# Reading side-chain swaps in a nanobody against a Sphingobacterium response regulator

The target, a Sphingobacterium response regulator or one domain of it: MKRKKIFICDDDRGITDMLQMIFQLSDVDVVVENNSVLAYDAIVRLMPDVVIVDLWMPVVSGDLLIKNIKGNPLLRDVYVICISASRDGKAVATEAGADRFIAKPFDLDDVLHAIDEGPGIKII

The starting nanobody: QVQLQESGGGLVQPGGSLRLSCAASGSISSKDLVGWYRQAPGKQREPVAISLSEDSSKYAEPVKGRFTISRDNAQNKVYLQMNSLKPEDTAVYYCWLFNMRTQTSSWGQGTQVTVSS

Co-folded model of the target and the binder:
């Protein structure tokens, strides 16, 4: 059986360290990219099942990355979860095409529930 | 920022045991995540164990059944009991805490564990 793949793009190393530890100890493959400039090309190469993305990142913003993912027909099956502390984050993420929005600060269960309910991937 | 300090590392023979301790400079909430990473020379840092709550823990496959993570939130301590040690367990072990309220990670400076005859 093919393992599910999760790609995480957030310049906050604390968040990415935490999510990476959880997923690395689970039955999924995880790739973290803290540099937003590199994220889109990495997503195209990896073809992940889930992308978790922060809106506020230097150089390439999360909403632009989401628009690029959703604009690529090869990535049409990618489930995009946007996480943000931004005041307008839900509206911005929804307009960009995100499948799910999670506000920071979040409980771990919020992320795990989103991955289960959307693409049906059980982490715990 | 919570500061973390590991202790309890050392040299041990294969089959032996060690207990690592991690002292936190501030309170560890029941909602916080705590864990251990390790890094062998020339390899990437890898997770070893995580405590999700007082009653829920996960372990990397190579250490399942041999290592046990525990926490003492009242004393702001995290432990890793390492039994049946193998040469492959030789690494620097890092304590890790994720503060769920501030959404920030903290890392210790590491303690060396060497498993050799």
């Amino acid at each position: 059986m093919k393992r599910k793949k999760i790609f995480i793009c957030d310049d906050d190393r604390g968040i990415t360290d935490m999510l990476q530890m959880i997923f690395q100890l689970s039955d999924v493959d995880v790739v973290v990219e803290n540099n937003s400039v590199l994220a889109y090309d990495a997503i195209v190469r990896l073809m992940p099942d889930v992308v978790i993305v922060d809106l506020w990142m230097p150089v390439v913003s999360g909403d632009l990355l989401i628009k690029n993912i959703k604009g690529n027909p090869l990535l049409r099956d990618v489930y995009v979860i946007c996480i943000s502390a931004s005041r307008d984050g839900k509206a911005v993420a929804t307009e960009a095409g995100a499948d799910r929005f999670i506000a920071k600060p979040f409980d771990l269960d919020d992320v795990l529930h989103a991955i289960d309910e959307g693409p049906g991937i059980k982490i715990i | 920022q919570v500061q973390l300090q590991e202790s309890g590392g050392g040299l041990v023979q294969p089959g032996g045991s060690l207990r690592l301790s991690c002292a936190a400079s501030g309170s560890i909430s029941s909602k916080d995540l705590v864990g251990w990473y390790r890094q062998a020379p020339g390899k990437q840092r890898e997770p070893v164990a995580i405590s999700l709550s007082e009653d829920s823990s996960k372990y990397a496959e190579p250490v399942k059944g041999r290592f046990t993570i525990s926490r003492d939130n009242a004393q702001n301590k995290v432990y890793l009991q390492m039994n049946s040690l193998k040469p492959e367990d030789t690494a620097v072990y890092y304590c890790w805490l994720f503060n769920m309220r501030t959404q920030t990670s903290s890392w210790g400076q590491g303690t060396q564990v060497t498993v050799s005859s």

The site includes a helical stretch of the target from Gly14 to Leu25, a loop bearing Pro105, Phe106 and Asp107, and the terminal Ile124. The nanobody meets it with CDR and framework residues. Numbering is sequential along each chain, with no antibody scheme. Every complex here is a computed model, and every binding outcome is a prediction rather than a measurement.

## 1. G35I

The binder's Gly35, in CDR1, only grazes target Met21. What happens with a branched side chain here?

Predicted binding is much weaker, and the start remains the running best. Ile35 merely brushes target Met21 and Ile22, while binder Ile50 loses target Met21 and binder Lys58 loses target Leu25. The added bulk probably disturbs its neighbors.

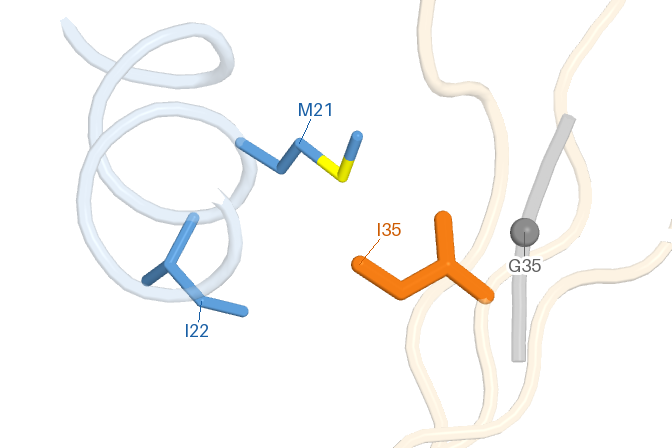
G35I, with the old residue gray, the new one orange, and target Met21 and Ile22 blue. Only one of the repeated predictions is pictured each time, with dashes for its possible hydrogen bonds; a bond that most other predictions lack is treated as absent in the text.

## 2. S57T

Binder Ser57, in CDR2, has no steady target contact. Does an extra methyl group matter?

Predicted affinity is about the same, so the swap is dropped. Thr57 makes no steady contact either, which likely explains the indifference.

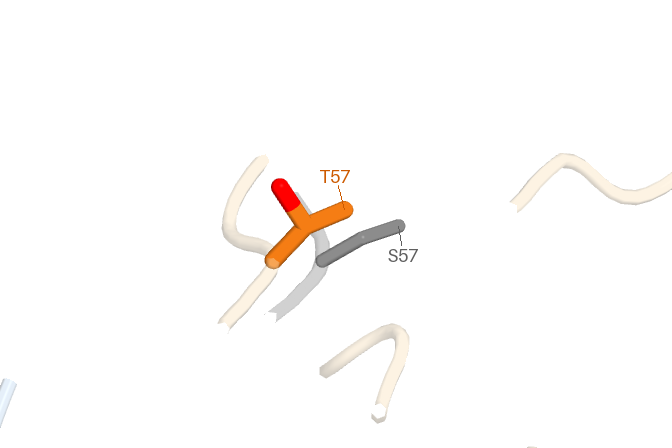
S57T, with no target residue near enough to draw.

## 3. S105Q

In CDR3, binder Ser105 lies against target Gly14 and hydrogen-bonds to its backbone. How does a longer polar side chain fare?

The variant is predicted to bind more tightly and becomes the running best. Gln105 packs against and hydrogen-bonds to target Asp17, while binder Trp107 gives up its own bond to that residue. Glutamine's reach and amide group seem well suited to this carboxylate.

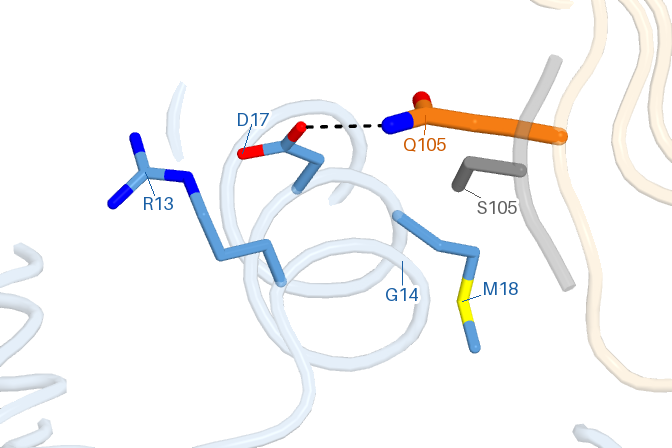
S105Q beside target Arg13, Gly14, Asp17 and Met18.

## 4. I50V+K58L+M100F

In CDR2, binder Ile50 touches target Met21 and Leu25, and binder Lys58 touches target Leu25, Ser26 and Ile123, hydrogen-bonding to the last one's backbone. CDR3's Met100 rests on target Asp107 and Leu108. What do these swaps do together?

Predicted affinity rises, and all three are carried forward. Val50 adds target Ile22, Leu58 sits on target Leu25 and Ile124, and Phe100 spans target Met18, Phe106, Asp107 and Leu108. Better hydrophobic coverage is a plausible reason, though no single swap can be credited.

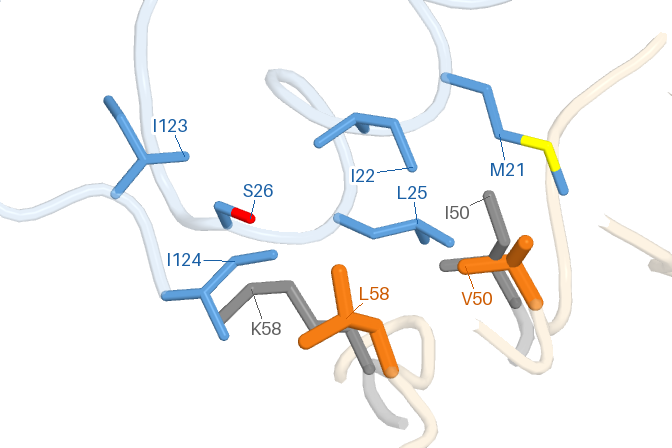
K58L and I50V near target Met21, Ile22, Leu25 and Ile124.

## 5. K31R+L33N+R101K

In CDR1, binder Lys31 forms a salt bridge with target Asp107, and binder Leu33 covers target Met18 and Ile22. CDR3's Arg101 skims target Pro105. How does this more polar combination compare?

Predicted binding is essentially unchanged, and the running best stands. Arg31 pairs with target Asp107 and Asp110, Asn33 hydrogen-bonds to the target's Leu108 backbone, and Lys101 has no steady partner. Binder Phe100 loses target Met18 and Leu108, so polar gains may be offset by lost packing.

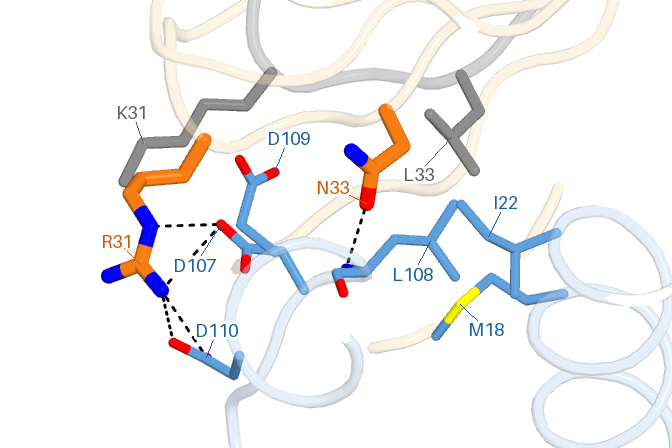
L33N and K31R near target Met18, Ile22, Asp107, Leu108 and Asp110.

## 6. V50I+N99S+Q105A

Binder Val50 contacts target Met21, Ile22 and Leu25, CDR3's Asn99 has no steady partner, and binder Gln105 touches target Gly14 and bonds to Asp17. What follows when all three change?

Predicted affinity falls, and the swaps are discarded. Ile50 misses target Ile22, and neither Ser99 nor Ala105 holds a contact. Losing the bond to target Asp17 may contribute, but the effects cannot be separated.

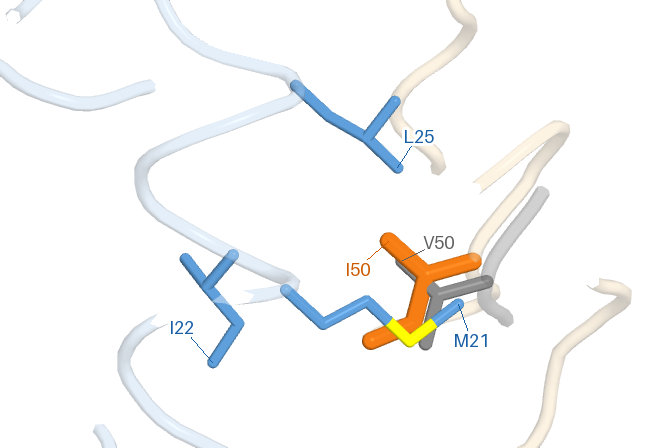
V50I beside target Met21, Ile22 and Leu25.

## 7. K31S

Binder Lys31 pairs with target Asp107. How much does that charge matter?

Predicted affinity holds roughly level, and Lys31 stays. Ser31 has no steady target contact, which suggests the salt bridge contributes little, perhaps because water competes for both charges.

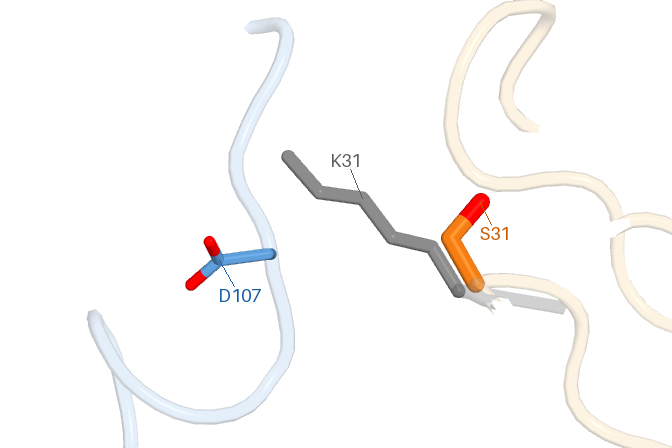
K31S near target Asp107.

## 8. Q105Y

Binder Gln105 lies along target Gly14 and Asp17, hydrogen-bonding to the latter. What does an aromatic ring do here?

This variant is predicted to bind more weakly and is set aside. Tyr105 touches target Gly14, Asp17 and Met18 without the hydrogen bond. Binder Arg45 gains a salt bridge to target Asp17, but binder Val50 and Trp96 each lose a target methionine. The ring may unsettle the central packing.

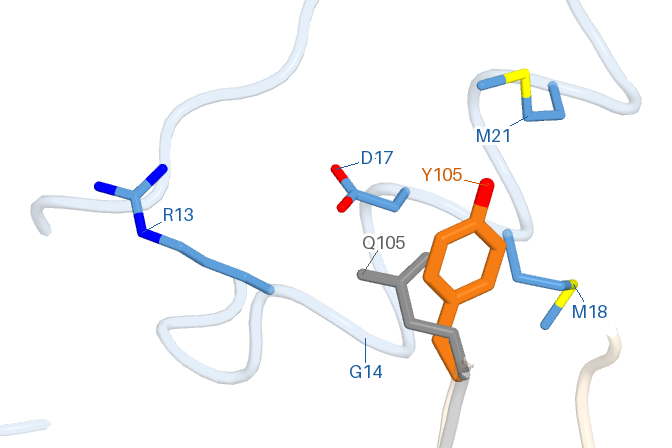
Q105Y among target Gly14, Asp17, Met18 and Met21.

## 9. Q103I

In CDR3, binder Gln103 rests on target Pro105 and Phe106 and hydrogen-bonds to the Phe106 backbone. How does isoleucine compare?

Predicted binding is weaker, so Gln103 remains. Ile103 touches only target Ile15. Its shorter, branched shape apparently cannot reach the target's loop.

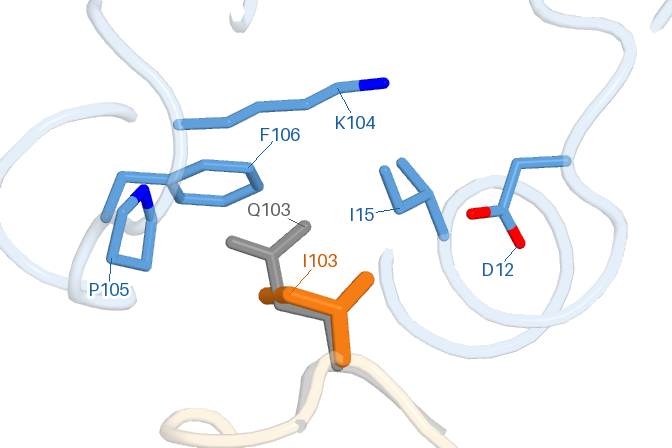
Q103I near target Ile15, Pro105 and Phe106.

## 10. G35I

Binder Gly35 still just grazes target Met21. Does isoleucine behave differently in the current running best?

Predicted affinity again falls sharply, and glycine stays. Ile35 now packs against target Met21, but binder Val50 loses that contact and binder Gln105 loses its bond to target Asp17. Crowding is again the likely cause.

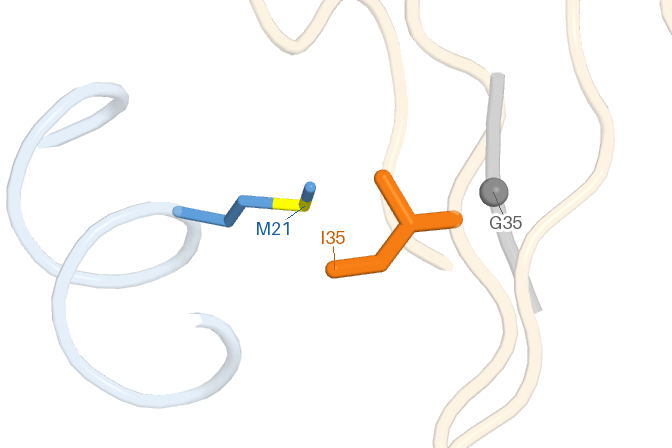
G35I beside target Met21.

## 11. F98L+F100T+R101G

In CDR3, binder Phe98 covers target Gly14, Ile15 and Met18, binder Phe100 spans target Met18 and Phe106 through Leu108, and binder Arg101 skims target Pro105. What happens with smaller residues?

Predicted binding is far weaker, and none is kept. Leu98 retains only target Met18, while Thr100 and Gly101 make no steady contact. Removing both rings probably leaves much hydrophobic surface uncovered, though each swap's share is unknown.

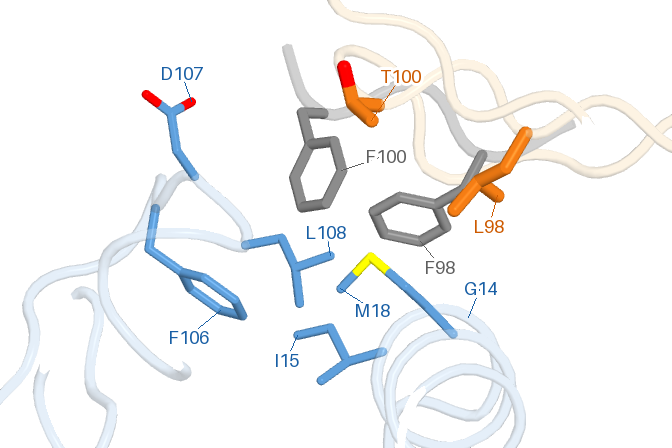
F100T and F98L near target Ile15, Met18, Phe106 and Leu108.

## 12. F100W

Binder Phe100 contacts target Met18, Phe106, Asp107 and Leu108. How does a larger ring system fare?

Predicted affinity falls, leaving Phe100 in place. Trp100 touches the same residues, so the contacts do not explain the loss.

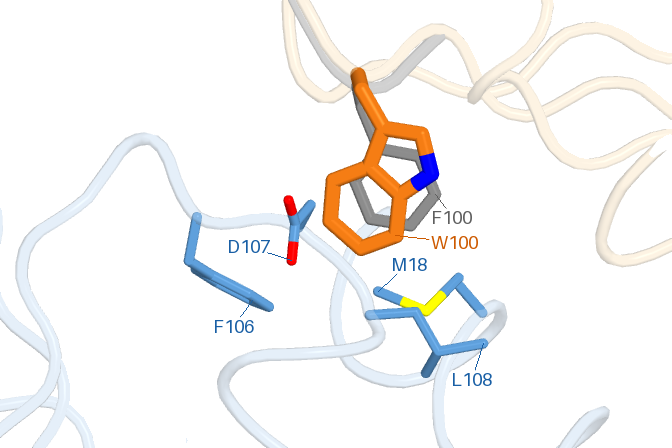
F100W among target Met18, Phe106, Asp107 and Leu108.

## 13. Q103M

Binder Gln103 meets target Pro105 and Phe106, with a hydrogen bond to the latter's backbone. What does methionine do here?

Predicted binding is stronger, making this the running best. Met103 gives up the hydrogen bond but packs against target Ile15, Pro105 and Phe106. Long and unbranched, it seems to combine glutamine's reach with isoleucine's nonpolar character.

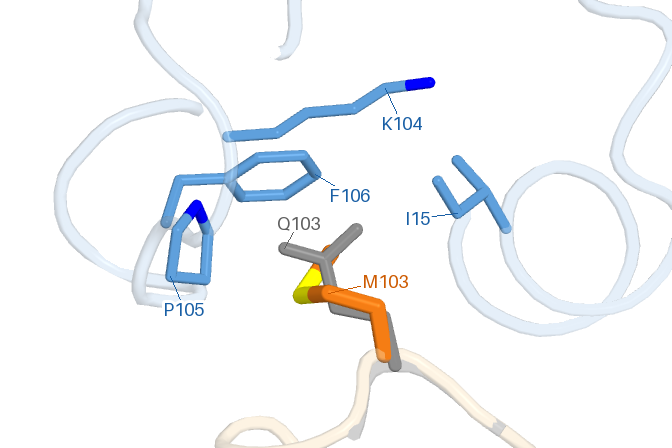
Q103M beside target Ile15, Pro105 and Phe106.

## 14. L33V+V50W+L52M

Binder Leu33 touches target Met18, Ile22 and Leu108, binder Val50 touches target Met21, Ile22 and Leu25, and CDR2's Leu52 touches target Ile124. What comes of resizing these hydrophobic residues?

The variant is predicted to bind much more weakly and is dropped. The model finds no reliable placement, so there are no contacts to interpret. Tryptophan may be too large for position 50, but that is a guess.

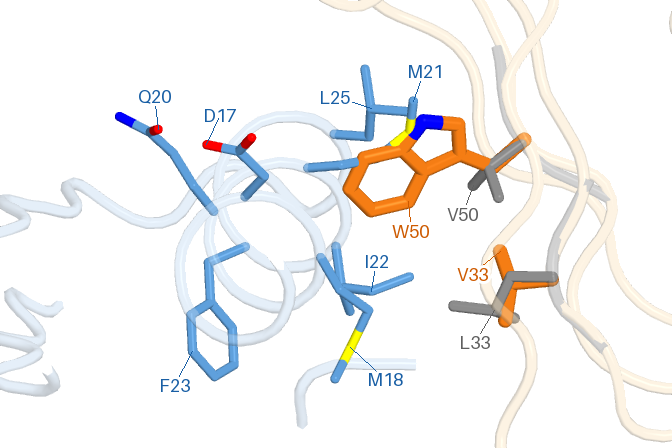
V50W and L33V, laid onto the earlier design's pose, near target Met18, Met21, Ile22 and Leu25.

## 15. L33E+V50I+F100Y

Binder Leu33 and Phe100 both contact target Met18 and Leu108, while binder Val50 lies on target Met21, Ile22 and Leu25. How is a charge, a methyl and a hydroxyl received across this patch?

Predicted affinity falls steeply, and the running best is unchanged. Ile50 keeps valine's contacts, but Glu33 retains only target Leu108 and Tyr100 just brushes target Pro105 and Phe106. Both polar groups may be poorly suited to the greasy surface around target Met18.

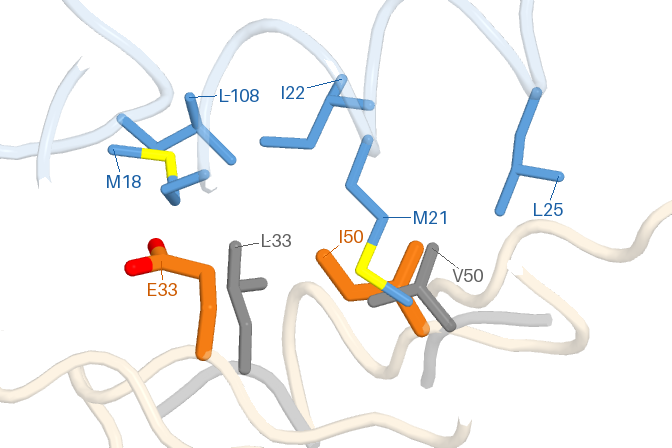
V50I and L33E near target Met18, Met21, Ile22, Leu25 and Leu108.

## 16. F100W

Binder Phe100 still covers target Met18 and Phe106 through Leu108. Does tryptophan act differently alongside binder Met103?

Once more predicted binding is weaker, and Phe100 stays. Trp100 keeps the same partners, but binder Phe98 loses target Ile15. Crowding is possible, although the earlier tryptophan variant showed no such loss.

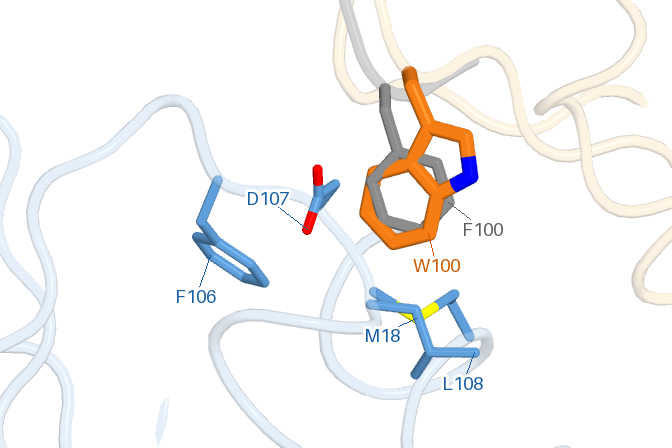
F100W against target Met18, Phe106, Asp107 and Leu108.

## 17. V50I+M103Q+Q105A

Binder Val50 touches target Met21, Ile22 and Leu25, binder Met103 touches target Ile15, Pro105 and Phe106, and binder Gln105 bonds to target Asp17. What is the combined effect of replacing them?

Predicted binding is much weaker, and the swaps are discarded. Ile50 loses target Ile22, Gln103 loses target Phe106, and Ala105 has no steady contact. Binder Tyr37 also loses its hydrogen bond to the target's Asp17 backbone. These losses probably add up.

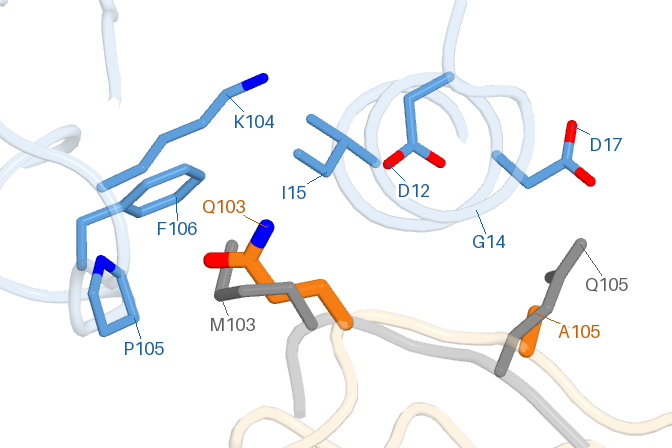
M103Q and Q105A near target Gly14, Ile15, Asp17, Pro105 and Phe106.

## The best design and what this target wants

Variant 13 is the overall best. It carries I50V+K58L+M100F+Q103M+S105Q, has a confidently modelled interface, and is predicted to bind much more tightly than the start.

Its sequence: QVQLQESGGGLVQPGGSLRLSCAASGSISSKDLVGWYRQAPGKQREPVAVSLSEDSSLYAEPVKGRFTISRDNAQNKVYLQMNSLKPEDTAVYYCWLFNFRTMTQSWGQGTQVTVSS

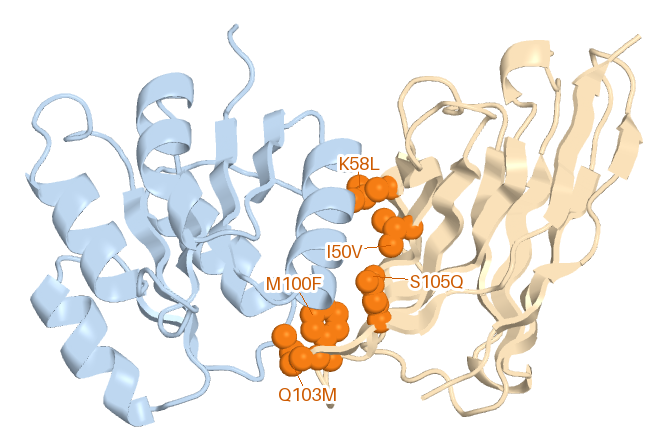
The final complex, with the target pale blue, the binder pale orange, and side chains that differ from the start as orange spheres.

The predictions favor closely fitted hydrophobic coverage of the target's helix. Binder Leu33, Tyr37, Pro47, Val50, Trp96 and Phe98 cover target Ile15, Met18, Met21, Ile22 and Leu25, while binder Leu52 and Leu58 meet target Ile124. Val50 and Leu58 arrive together with Phe100, so their individual worth is uncertain.

Toward the target's loop, the models prefer phenylalanine at binder position 100 and a long, flexible, nonpolar methionine at 103. At binder position 105 they favor glutamine, whose amide reaches target Asp17. The salt bridge from binder Lys31 appears dispensable.

The predictions argue against isoleucine at binder positions 35 and 103, tryptophan at 100 and tyrosine at 105. More tentatively, since the swaps come in groups, they disfavor shrinking the CDR3 rings, enlarging position 50 to tryptophan, or putting a charge at position 33.